# Fitting an antibody to a mixed surface on a nucleotide hydrolase

This site on 2'-deoxynucleoside 5'-phosphate N-hydrolase 1, from a Patescibacteria bacterium, posed a problem of mixed chemistry. Its helices and loops set hydrophobic side chains among charges of both signs, so an antibody Fv had to cover nonpolar surface without stranding polar groups. All structures were modelled, and every effect on binding came from a calculation rather than an experiment.

Target sequence: MKIFVTHSSDIDVKTDLYDPIRNSDFNAQHEIKLPQEFGKETITKEMIQSQDLIIAESSMPSTGSGIELGWADMYGVPIVNIYKKGSKSSSSMRYVTDVHIEYIDTEDMITKLRDYINNHIIM

Starting Fv: VH: EVKLEESGGGLVQPGGSMKLSCAASGFGYRVLGSNWVRQSPEKGLEWVAEIPGKPERIAIYYAESVKERFTILRDDSKSSVYLQMNSLRAEDTGIYYCSRLIFSEEEEDGVFYRVWGAGTTVTVSS VL: DIQMTQSPTSLSASVGETVTITCRTSENVYGDLTWYQQKQGKSPQVLVYNADNLADGVPSRFSGSGSGTQYSLKINSLQPEDFGTYYCQHDYDYPLTFGGGTKLEIK

Predicted starting complex, target first:
């Protein structure tokens, strides 16, 4: 599957999101795009349209309004919202997806992502 | 350009029913969610209900003051949203606006737009 | 429910002045806050979304700021067309409550 990950700018992306995904057992099984992982890059609507799944980490409320999520919703690319327990994921995520997964820590996040991906390999 | 037009308001007795309509026009946008908001001199602006922009989404929300009396509905074939109001009370009197959150990719850099109609007046009077 | 407290309730100011309207929330809304302008007899119009983003077509003399439980709308160099009522609303949790409004009158 081609999987694109979006996130809030207020999260420690490398430590809390990117490294756990790259170290996961499902990383090699999918084409996972982690934007800006290797430096600056422009995210285009064609890149979003080509994805099979969008994973949105939304522990900071402003992420639900991002242009990538608007493109994904417009082009029918499935979106899964993930957020950390104790944060209140932005209610604006409700506009682009009905799938909302709460996680308690990085290990739980990876477990829940694995389970979701394995159950939704085909769009 | 997206435009919203409400209709169906008027005078109704307490305990009565009324159905409001909100029709949209325009092209080149995705509806993300539709809302009813009402306004009275006593309470100002008051959010009433929200329905998602897509039929596969199931989460519909109501203000507690209208829950179980009002139903928000969508007909995508007519680009319309409705508010069915039952068991109307005097405190339901006000101007009812429809409002939609839309997304357009044209030149707005991924900014959501919230569009409002001009409103329709509901008067609940004994 | 998140209570939204606007201040002042009403305000009179002269053309060319700078005014600030505040919105205090009963709990953190994390910047999910919209400012509206409503002119007499018209529907509300978005000025600022997500606390500090100007809506398309809004003059740059308007600005929003704030975080947590306190948010502000600032109007620099007040113009005659800025007369009206200003509302804040959060979009953080249901119900999506509004502030009580601030009526701005131009002297």
């Amino acid at each position: 599957m081609k999987i694109f990950v979006t996130h809030s700018s207020d999260i420690d992306v490398k430590t809390d999101l990117y490294d756990p995904i790259r170290n996961s057992d499902f990383n090699a099984q999918h084409e996972i795009k982690l934007p800006q992982e290797f430096g600056k890059e422009t995210i285009t609507k064609e890149m979003i349209q080509s994805q099979d799944l969008i994973i949105a980490e939304s522990s900071m409320p402003s992420t639900g309004s991002g242009i990538e999520l608007g493109w994904a919703d417009m082009y029918g690319v499935p979106i899964v919202n993930i957020y950390k327990k104790g944060s209140k994921s932005s209610s604006s995520m409700r506009y682009v997806t009905d799938v909302h997964i709460e996680y308690i820590d990085t290990e739980d996040m990876i477990t829940k992502l694995r389970d979701y991906i394995n159950n939704h390999i085909i769009m | 350009e997206v435009k919203l037009e409400e209709s169906g308001g008027g005078l109704v007795q307490p305990g009565g029913s009324m159905k409001l309509s909100c029709a949209a026009s325009g092209f080149g946008y995705r509806v993300l969610g539709s809302n009813w908001v009402r306004q009275s001199p006593e309470k100002g602006l008051e959010w009433v209900a929200e329905i998602p922009g897509k039929p596969e989404r199931i989460a519909i929300y109501y203000a507690e003051s209208v829950k179980e009396r009002f139903t928000i509905l969508r007909d995508d074939s007519k680009s319309s949203v409705y508010l069915q109001m039952n068991s109307l009370r005097a405190e339901d009197t006000g101007i009812y606006y429809c409002s939609r959150l839309i997304f357009s990719e044209e030149e707005e850099d991924g900014v959501f737009y919230r569009v409002w109609g001009a409103g329709t007046t509901v008067t609940v009077s004994s | 429910d998140i209570q939204m407290t606007q201040s002042p309730t009403s305000l009179s100011a002269s053309v060319g002045e700078t005014v600030t309207i505040t919105c205090r929330t009963s709990e953190n809304v994390y910047g999910d806050l919209t400012w509206y302008q409503q002119k007499q007899g018209k529907s509300p119009q978005v000025l600022v979304y997500n606390a500090d983003n100007l809506a398309d077509g809004v003059p740059s003399r308007f600005s929003g700021s704030g975080s947590g439980t306190q948010y502000s709308l600032k109007i620099n160099s007040l113009q005659p067309e800025d007369f009206g009522t200003y509302y804040c609303q959060h979009d953080y949790d249901y119900p999506l409550t509004f502030g009580g409004g601030t009526k701005l009158e131009i002297k």

H: and L: mark the antibody's heavy and light chains, each numbered sequentially; unprefixed residues belong to the target. The baseline was the best design so far, initially the starting Fv.

## 1. H:p.Arg57Lys + H:p.Asp109Leu

H:Arg57 in CDR-H2 rested against Asp98, while H:Asp109 in CDR-H3 grazed Ile67. Predicted affinity held roughly level, and the baseline stood. The lysine reached Asp98 and the backbone of Arg94 and Tyr95, but the leucine found no lasting partner.

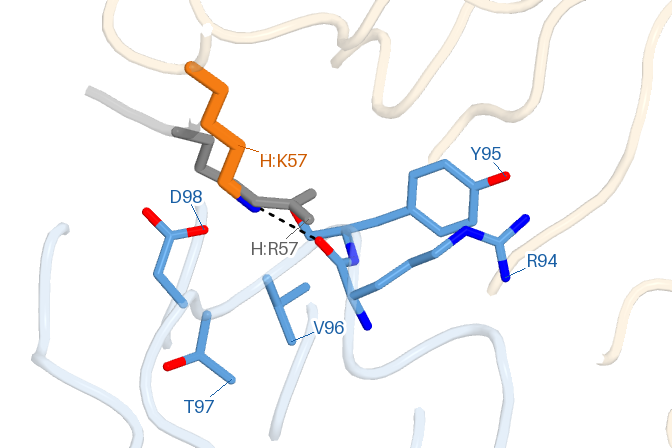
H:p.Arg57Lys near Arg94, Tyr95 and Asp98, with the old side chain gray, the new one orange and target residues blue. Each close-up shows one of several predicted models, with close polar atoms joined by dashes; only those that persist from model to model count as bonds in the text.

## 2. H:p.Leu101Phe + H:p.Phe103Leu + L:p.Asp32His

In CDR-H3, H:Leu101 contacted Tyr95, and H:Phe103 covered helical Ile67, Gly70, Trp71 and Met74. L:Asp32 in CDR-L1 brushed Ser91. The variant underperformed severely in silico. With no reliable pose, its contacts could not identify a cause.

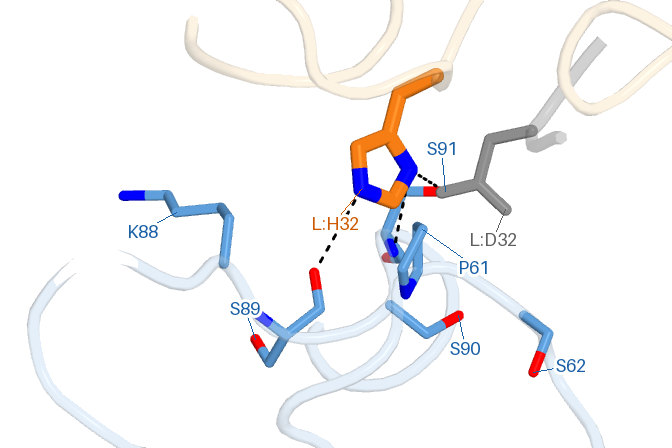
L:p.Asp32His near Pro61, Ser90 and Ser91.

## 3. H:p.Arg30Tyr + L:p.Asp32Glu

H:Arg30 in CDR-H1 lay against Met74, and L:Asp32 only skimmed Ser91. Predicted affinity rose, making this variant the baseline. The tyrosine packed against Asp73 and Met74 and hydrogen-bonded to Asp73, while the longer glutamate reached Pro61 and Ser90. Either could have helped, despite two lost salt bridges to Arg94.

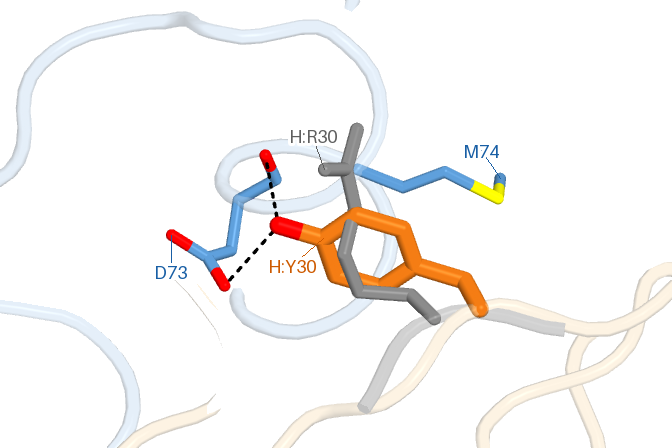
H:p.Arg30Tyr beside Asp73 and Met74.

## 4. L:p.Tyr92Gly + L:p.Asp93Ile

In CDR-L3, L:Tyr92 contacted Lys88, Ser90 and Ser91, and L:Asp93 paired with Lys88. The variant roughly tied in silico and was not kept. Both positions largely disengaged, suggesting that their contacts were dispensable or offset by new ones, including a salt bridge from H:Glu50 to Arg94.

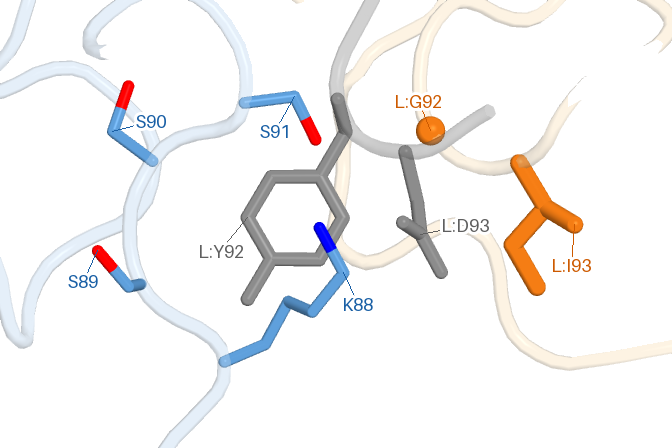
L:p.Tyr92Gly + L:p.Asp93Ile near Lys88, Ser90 and Ser91.

## 5. H:p.Arg57Gln + L:p.Asp93Ser

In this baseline, H:Arg57 formed a salt bridge with Asp73 and hydrogen-bonded to the Tyr95 and Val96 backbone; L:Asp93 paired with Lys88. Predicted affinity fell. Glutamine merely touched Asp98, and serine made no stable contact. Since losing L:Asp93 had been tolerated, the arginine was the likelier loss.

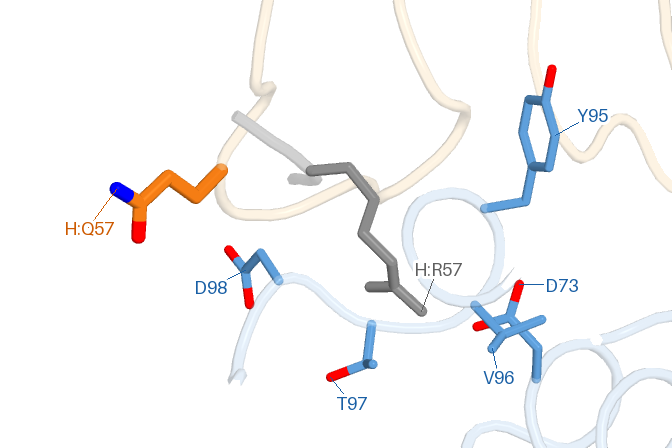
H:p.Arg57Gln near Asp73, Tyr95, Val96 and Asp98.

## 6. H:p.Tyr30Arg + H:p.Glu50Ala + H:p.Arg57Gly

H:Tyr30 and H:Arg57 both engaged Asp73, while H:Glu50 in CDR-H2 hydrogen-bonded to Tyr95. Predicted affinity fell steeply, and no trustworthy pose emerged. Disturbing three polar anchors together plausibly cost too much.

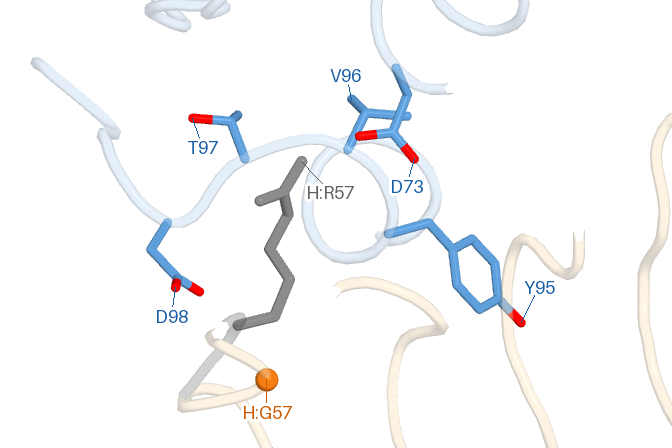
H:p.Arg57Gly, overlaid on the earlier design's pose, near Asp73, Tyr95 and Val96.

## 7. H:p.Tyr30Trp + H:p.Leu32Ile + L:p.Asp93Ser

H:Tyr30 held Asp73 and Met74, its CDR-H1 neighbor H:Leu32 touched Asp73 and Tyr95, and L:Asp93 paired with Lys88. This combination underperformed in silico. Tryptophan retained only Met74, isoleucine only Tyr95, and serine nothing steady. The loosened hold on Asp73 may have mattered.

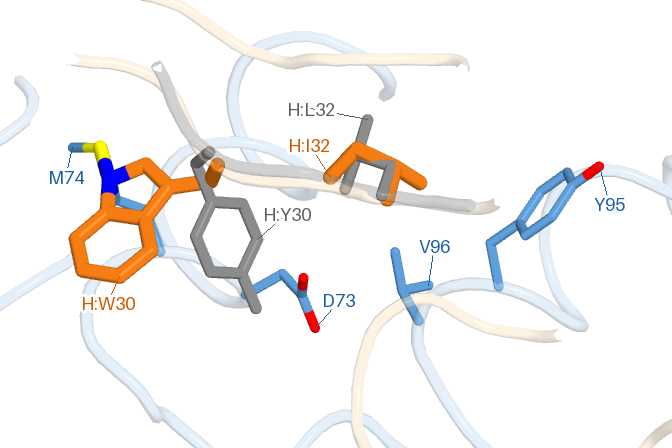
H:p.Tyr30Trp + H:p.Leu32Ile near Asp73, Met74 and Tyr95.

## 8. H:p.Arg57Glu + H:p.Ala59Val + L:p.Asp93Glu

H:Arg57 linked Asp73 to the Tyr95 and Val96 backbone, nearby H:Ala59 grazed Asp98, and L:Asp93 paired with Lys88. Predicted affinity fell. The pose shifted, and H:Glu57 sat near Asp98, probably trading attraction for repulsion. Neither of the other new residues held a contact.

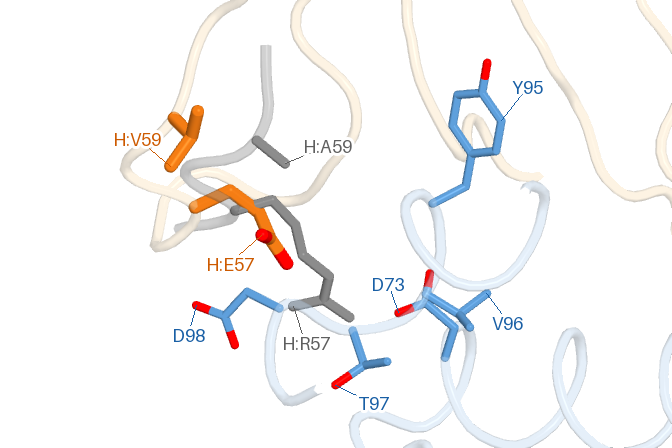
H:p.Arg57Glu + H:p.Ala59Val near Asp73 and Asp98.

## 9. H:p.Tyr30Trp + H:p.Arg57Lys

Both original residues engaged Asp73, with H:Arg57 also reaching Tyr95 through Thr97. The variant underperformed in silico. Both replacements still bonded to Asp73, but the backbone hydrogen bonds from these positions disappeared. Lysine had been tolerated in variant 1, so any cost of it here perhaps reflected the richer network that arginine had since formed.

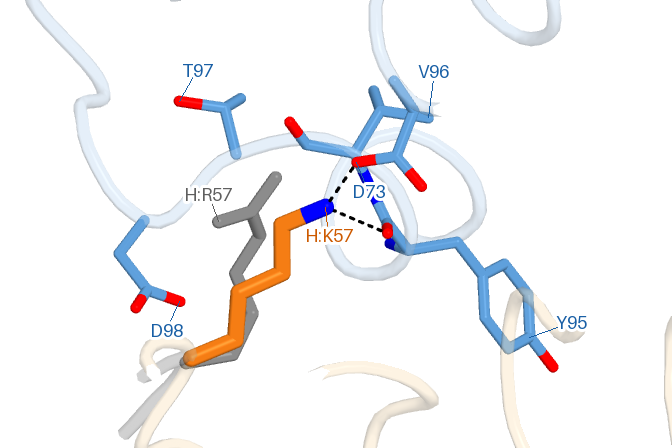
H:p.Arg57Lys near Asp73, Tyr95 and Val96.

## 10. H:p.Tyr30Phe + H:p.Leu32Phe

H:Tyr30 hydrogen-bonded to Asp73 and lay against Met74, while H:Leu32 touched Asp73 and Tyr95. Predicted affinity fell. H:Phe30 kept its packing but, lacking a hydroxyl, lost the hydrogen bonds. H:Phe32 additionally reached Gly70 and Val96, apparently without compensating.

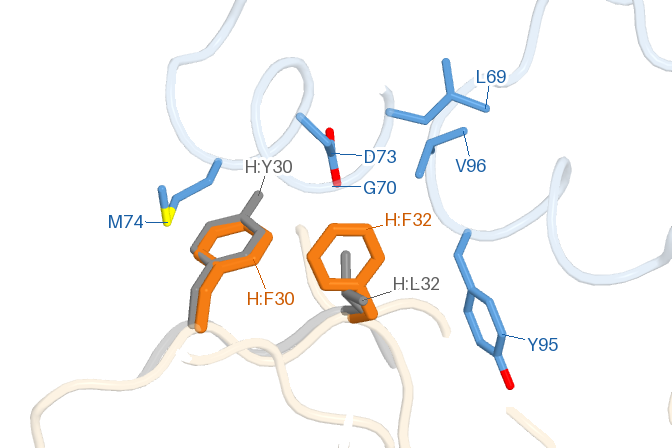
H:p.Tyr30Phe + H:p.Leu32Phe near Gly70, Asp73, Met74 and Tyr95.

## 11. H:p.Tyr30Phe + H:p.Leu32Val + H:p.Phe103Tyr

The two CDR-H1 residues spanned Asp73, Met74 and Tyr95, and H:Phe103 covered the adjacent helical patch. In silico, the variant underperformed. H:Phe30 and H:Val32 both left Asp73. H:Tyr103 bonded to the Gly70 backbone but gave up Ile67 and Trp71, perhaps a poor exchange on a nonpolar surface.

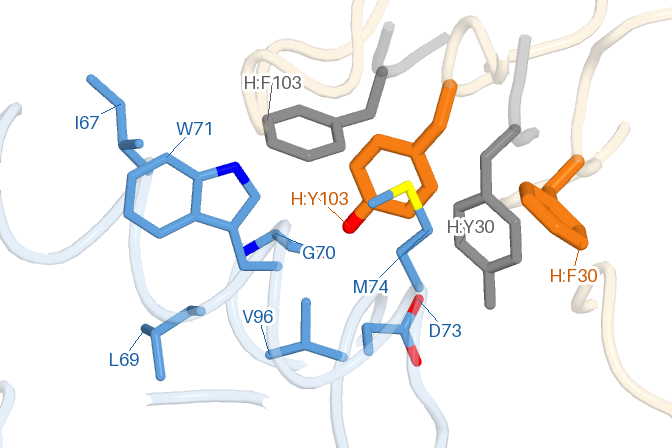
H:p.Tyr30Phe + H:p.Phe103Tyr near Ile67, Gly70, Trp71, Asp73 and Met74.

## 12. H:p.Pro52Ile + H:p.Asp109Ser

H:Pro52 in CDR-H2 hardly reached Arg94 and Tyr95, and H:Asp109 brushed Trp71. The pair outperformed in silico and became the baseline. Isoleucine packed against both Arg94 and Tyr95, while serine only grazed Ile67. Better filling at position 52 was a plausible reason, although the pose also shifted and neither mutation was tested alone.

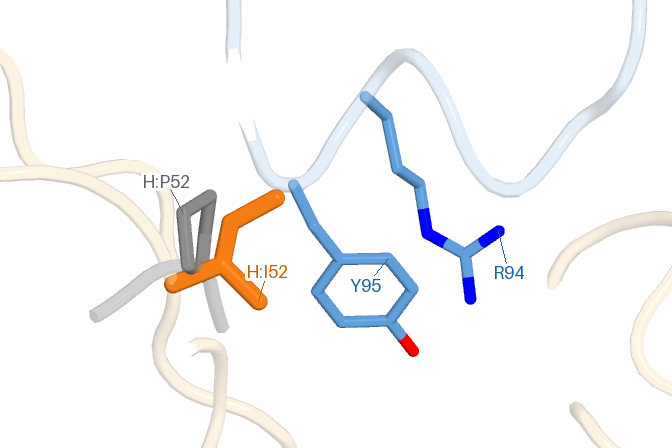
H:p.Pro52Ile beside Arg94 and Tyr95.

## 13. H:p.Lys54Gln + L:p.Tyr92Glu

H:Lys54 in CDR-H2 hydrogen-bonded to the Asp73 backbone, and L:Tyr92 touched Lys88 and Ser91. Predicted affinity barely moved, so the baseline remained. Glutamine preserved the backbone bond, suggesting that charge was optional there. Glutamate paired with Lys88 and bonded to Ser91 without a net gain.

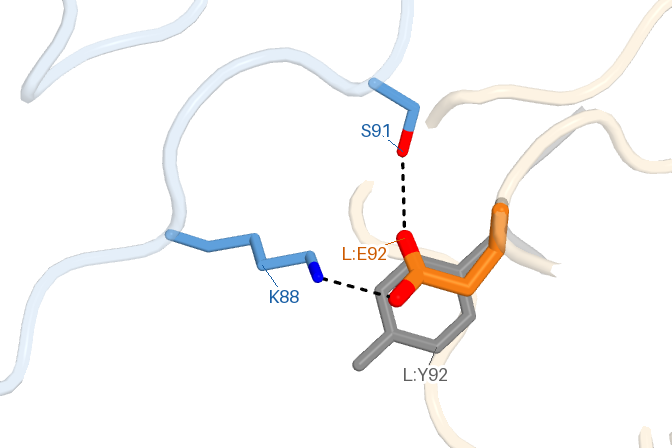
L:p.Tyr92Glu beside Lys88 and Ser91.

## 14. H:p.Phe103Leu + H:p.Gly110Gln + H:p.Phe112Trp

Within CDR-H3, H:Phe103 covered Ile67, Gly70 and Trp71, H:Gly110 skimmed Ser65 through Ile67, and H:Phe112 touched Gly70 and Val96. The variant came out about even in silico and was set aside. Leucine lost Trp71, glutamine stayed peripheral, and tryptophan spread widely, bonding to the Gly66 backbone. Gains and losses may have cancelled.

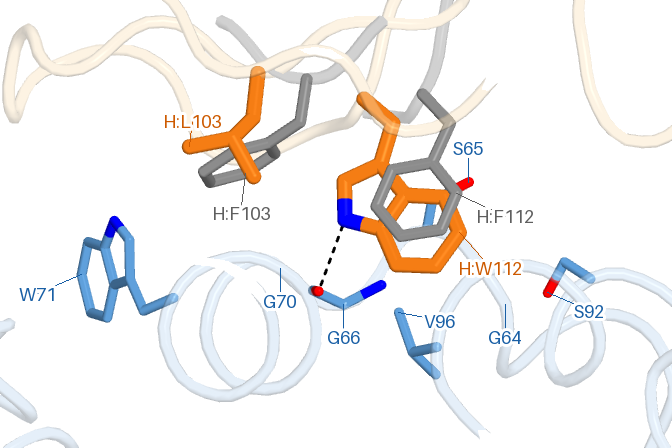
H:p.Phe103Leu + H:p.Phe112Trp near Gly66, Gly70, Trp71 and Val96.

## 15. H:p.Glu105Ile + L:p.Tyr92Asp + L:p.Leu96Tyr

H:Glu105 in CDR-H3 lay against Met74. In CDR-L3, L:Tyr92 touched Lys88 and Ser91, and L:Leu96 scarcely met Arg94. Predicted affinity rose, and all three mutations were kept. Isoleucine retained Met74 and bonded to Lys45 through its backbone, aspartate paired with Lys88, and tyrosine hydrogen-bonded to Arg94 and Tyr95. H:Glu108 also paired with Lys45, while Arg94 lost two salt bridges. The tyrosine's new reach was an attractive explanation, but credit could not be divided.

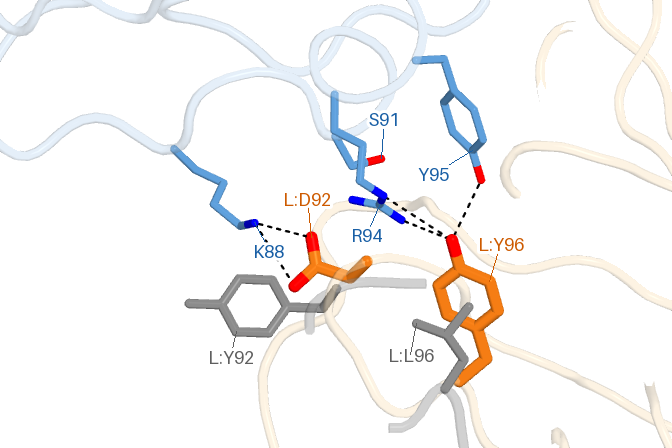
L:p.Tyr92Asp + L:p.Leu96Tyr near Lys88, Arg94 and Tyr95.

## What the predictions favored

Variant 15, carrying the mutations of variants 3 and 12 as well, was the best overall. It far outperformed the starting Fv in silico and had a confidently modelled interface.

Final Fv: VH: EVKLEESGGGLVQPGGSMKLSCAASGFGYYVLGSNWVRQSPEKGLEWVAEIIGKPERIAIYYAESVKERFTILRDDSKSSVYLQMNSLRAEDTGIYYCSRLIFSIEEESGVFYRVWGAGTTVTVSS VL: DIQMTQSPTSLSASVGETVTITCRTSENVYGELTWYQQKQGKSPQVLVYNADNLADGVPSRFSGSGSGTQYSLKINSLQPEDFGTYYCQHDDDYPYTFGGGTKLEIK

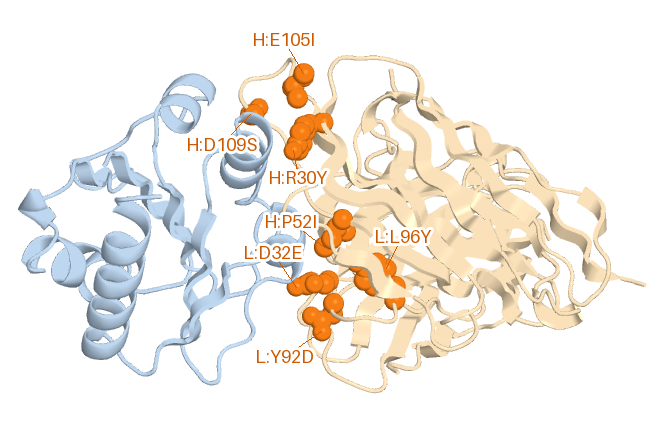
The final complex, with the target pale blue, the binder pale orange and side chains that differ from the start as orange spheres.

Around Asp73 and the Tyr95 and Val96 backbone, the predictions favored hydrogen-bond donors: tyrosine at H:30 and arginine at H:57. Arg94 and Tyr95 suited aliphatic packing from H:Leu32, H:Ile52 and H:Leu101, with polar partners in H:Glu50 and L:Tyr96. The patch from Ile67 to Met74 suited hydrophobic cover from H:Phe103, H:Ile105 and H:Phe112. Lys45 and Lys88 accepted acidic partners at H:108 and L:92, though an extra salt bridge did not guarantee a predicted gain.

The computed results argued against an acid at H:57 near Asp98, and against giving up polar contacts to Asp73 for more bulk. Every variant that replaced H:Tyr30, or replaced H:Arg57 once it engaged Asp73, underperformed in silico, although always with other mutations present.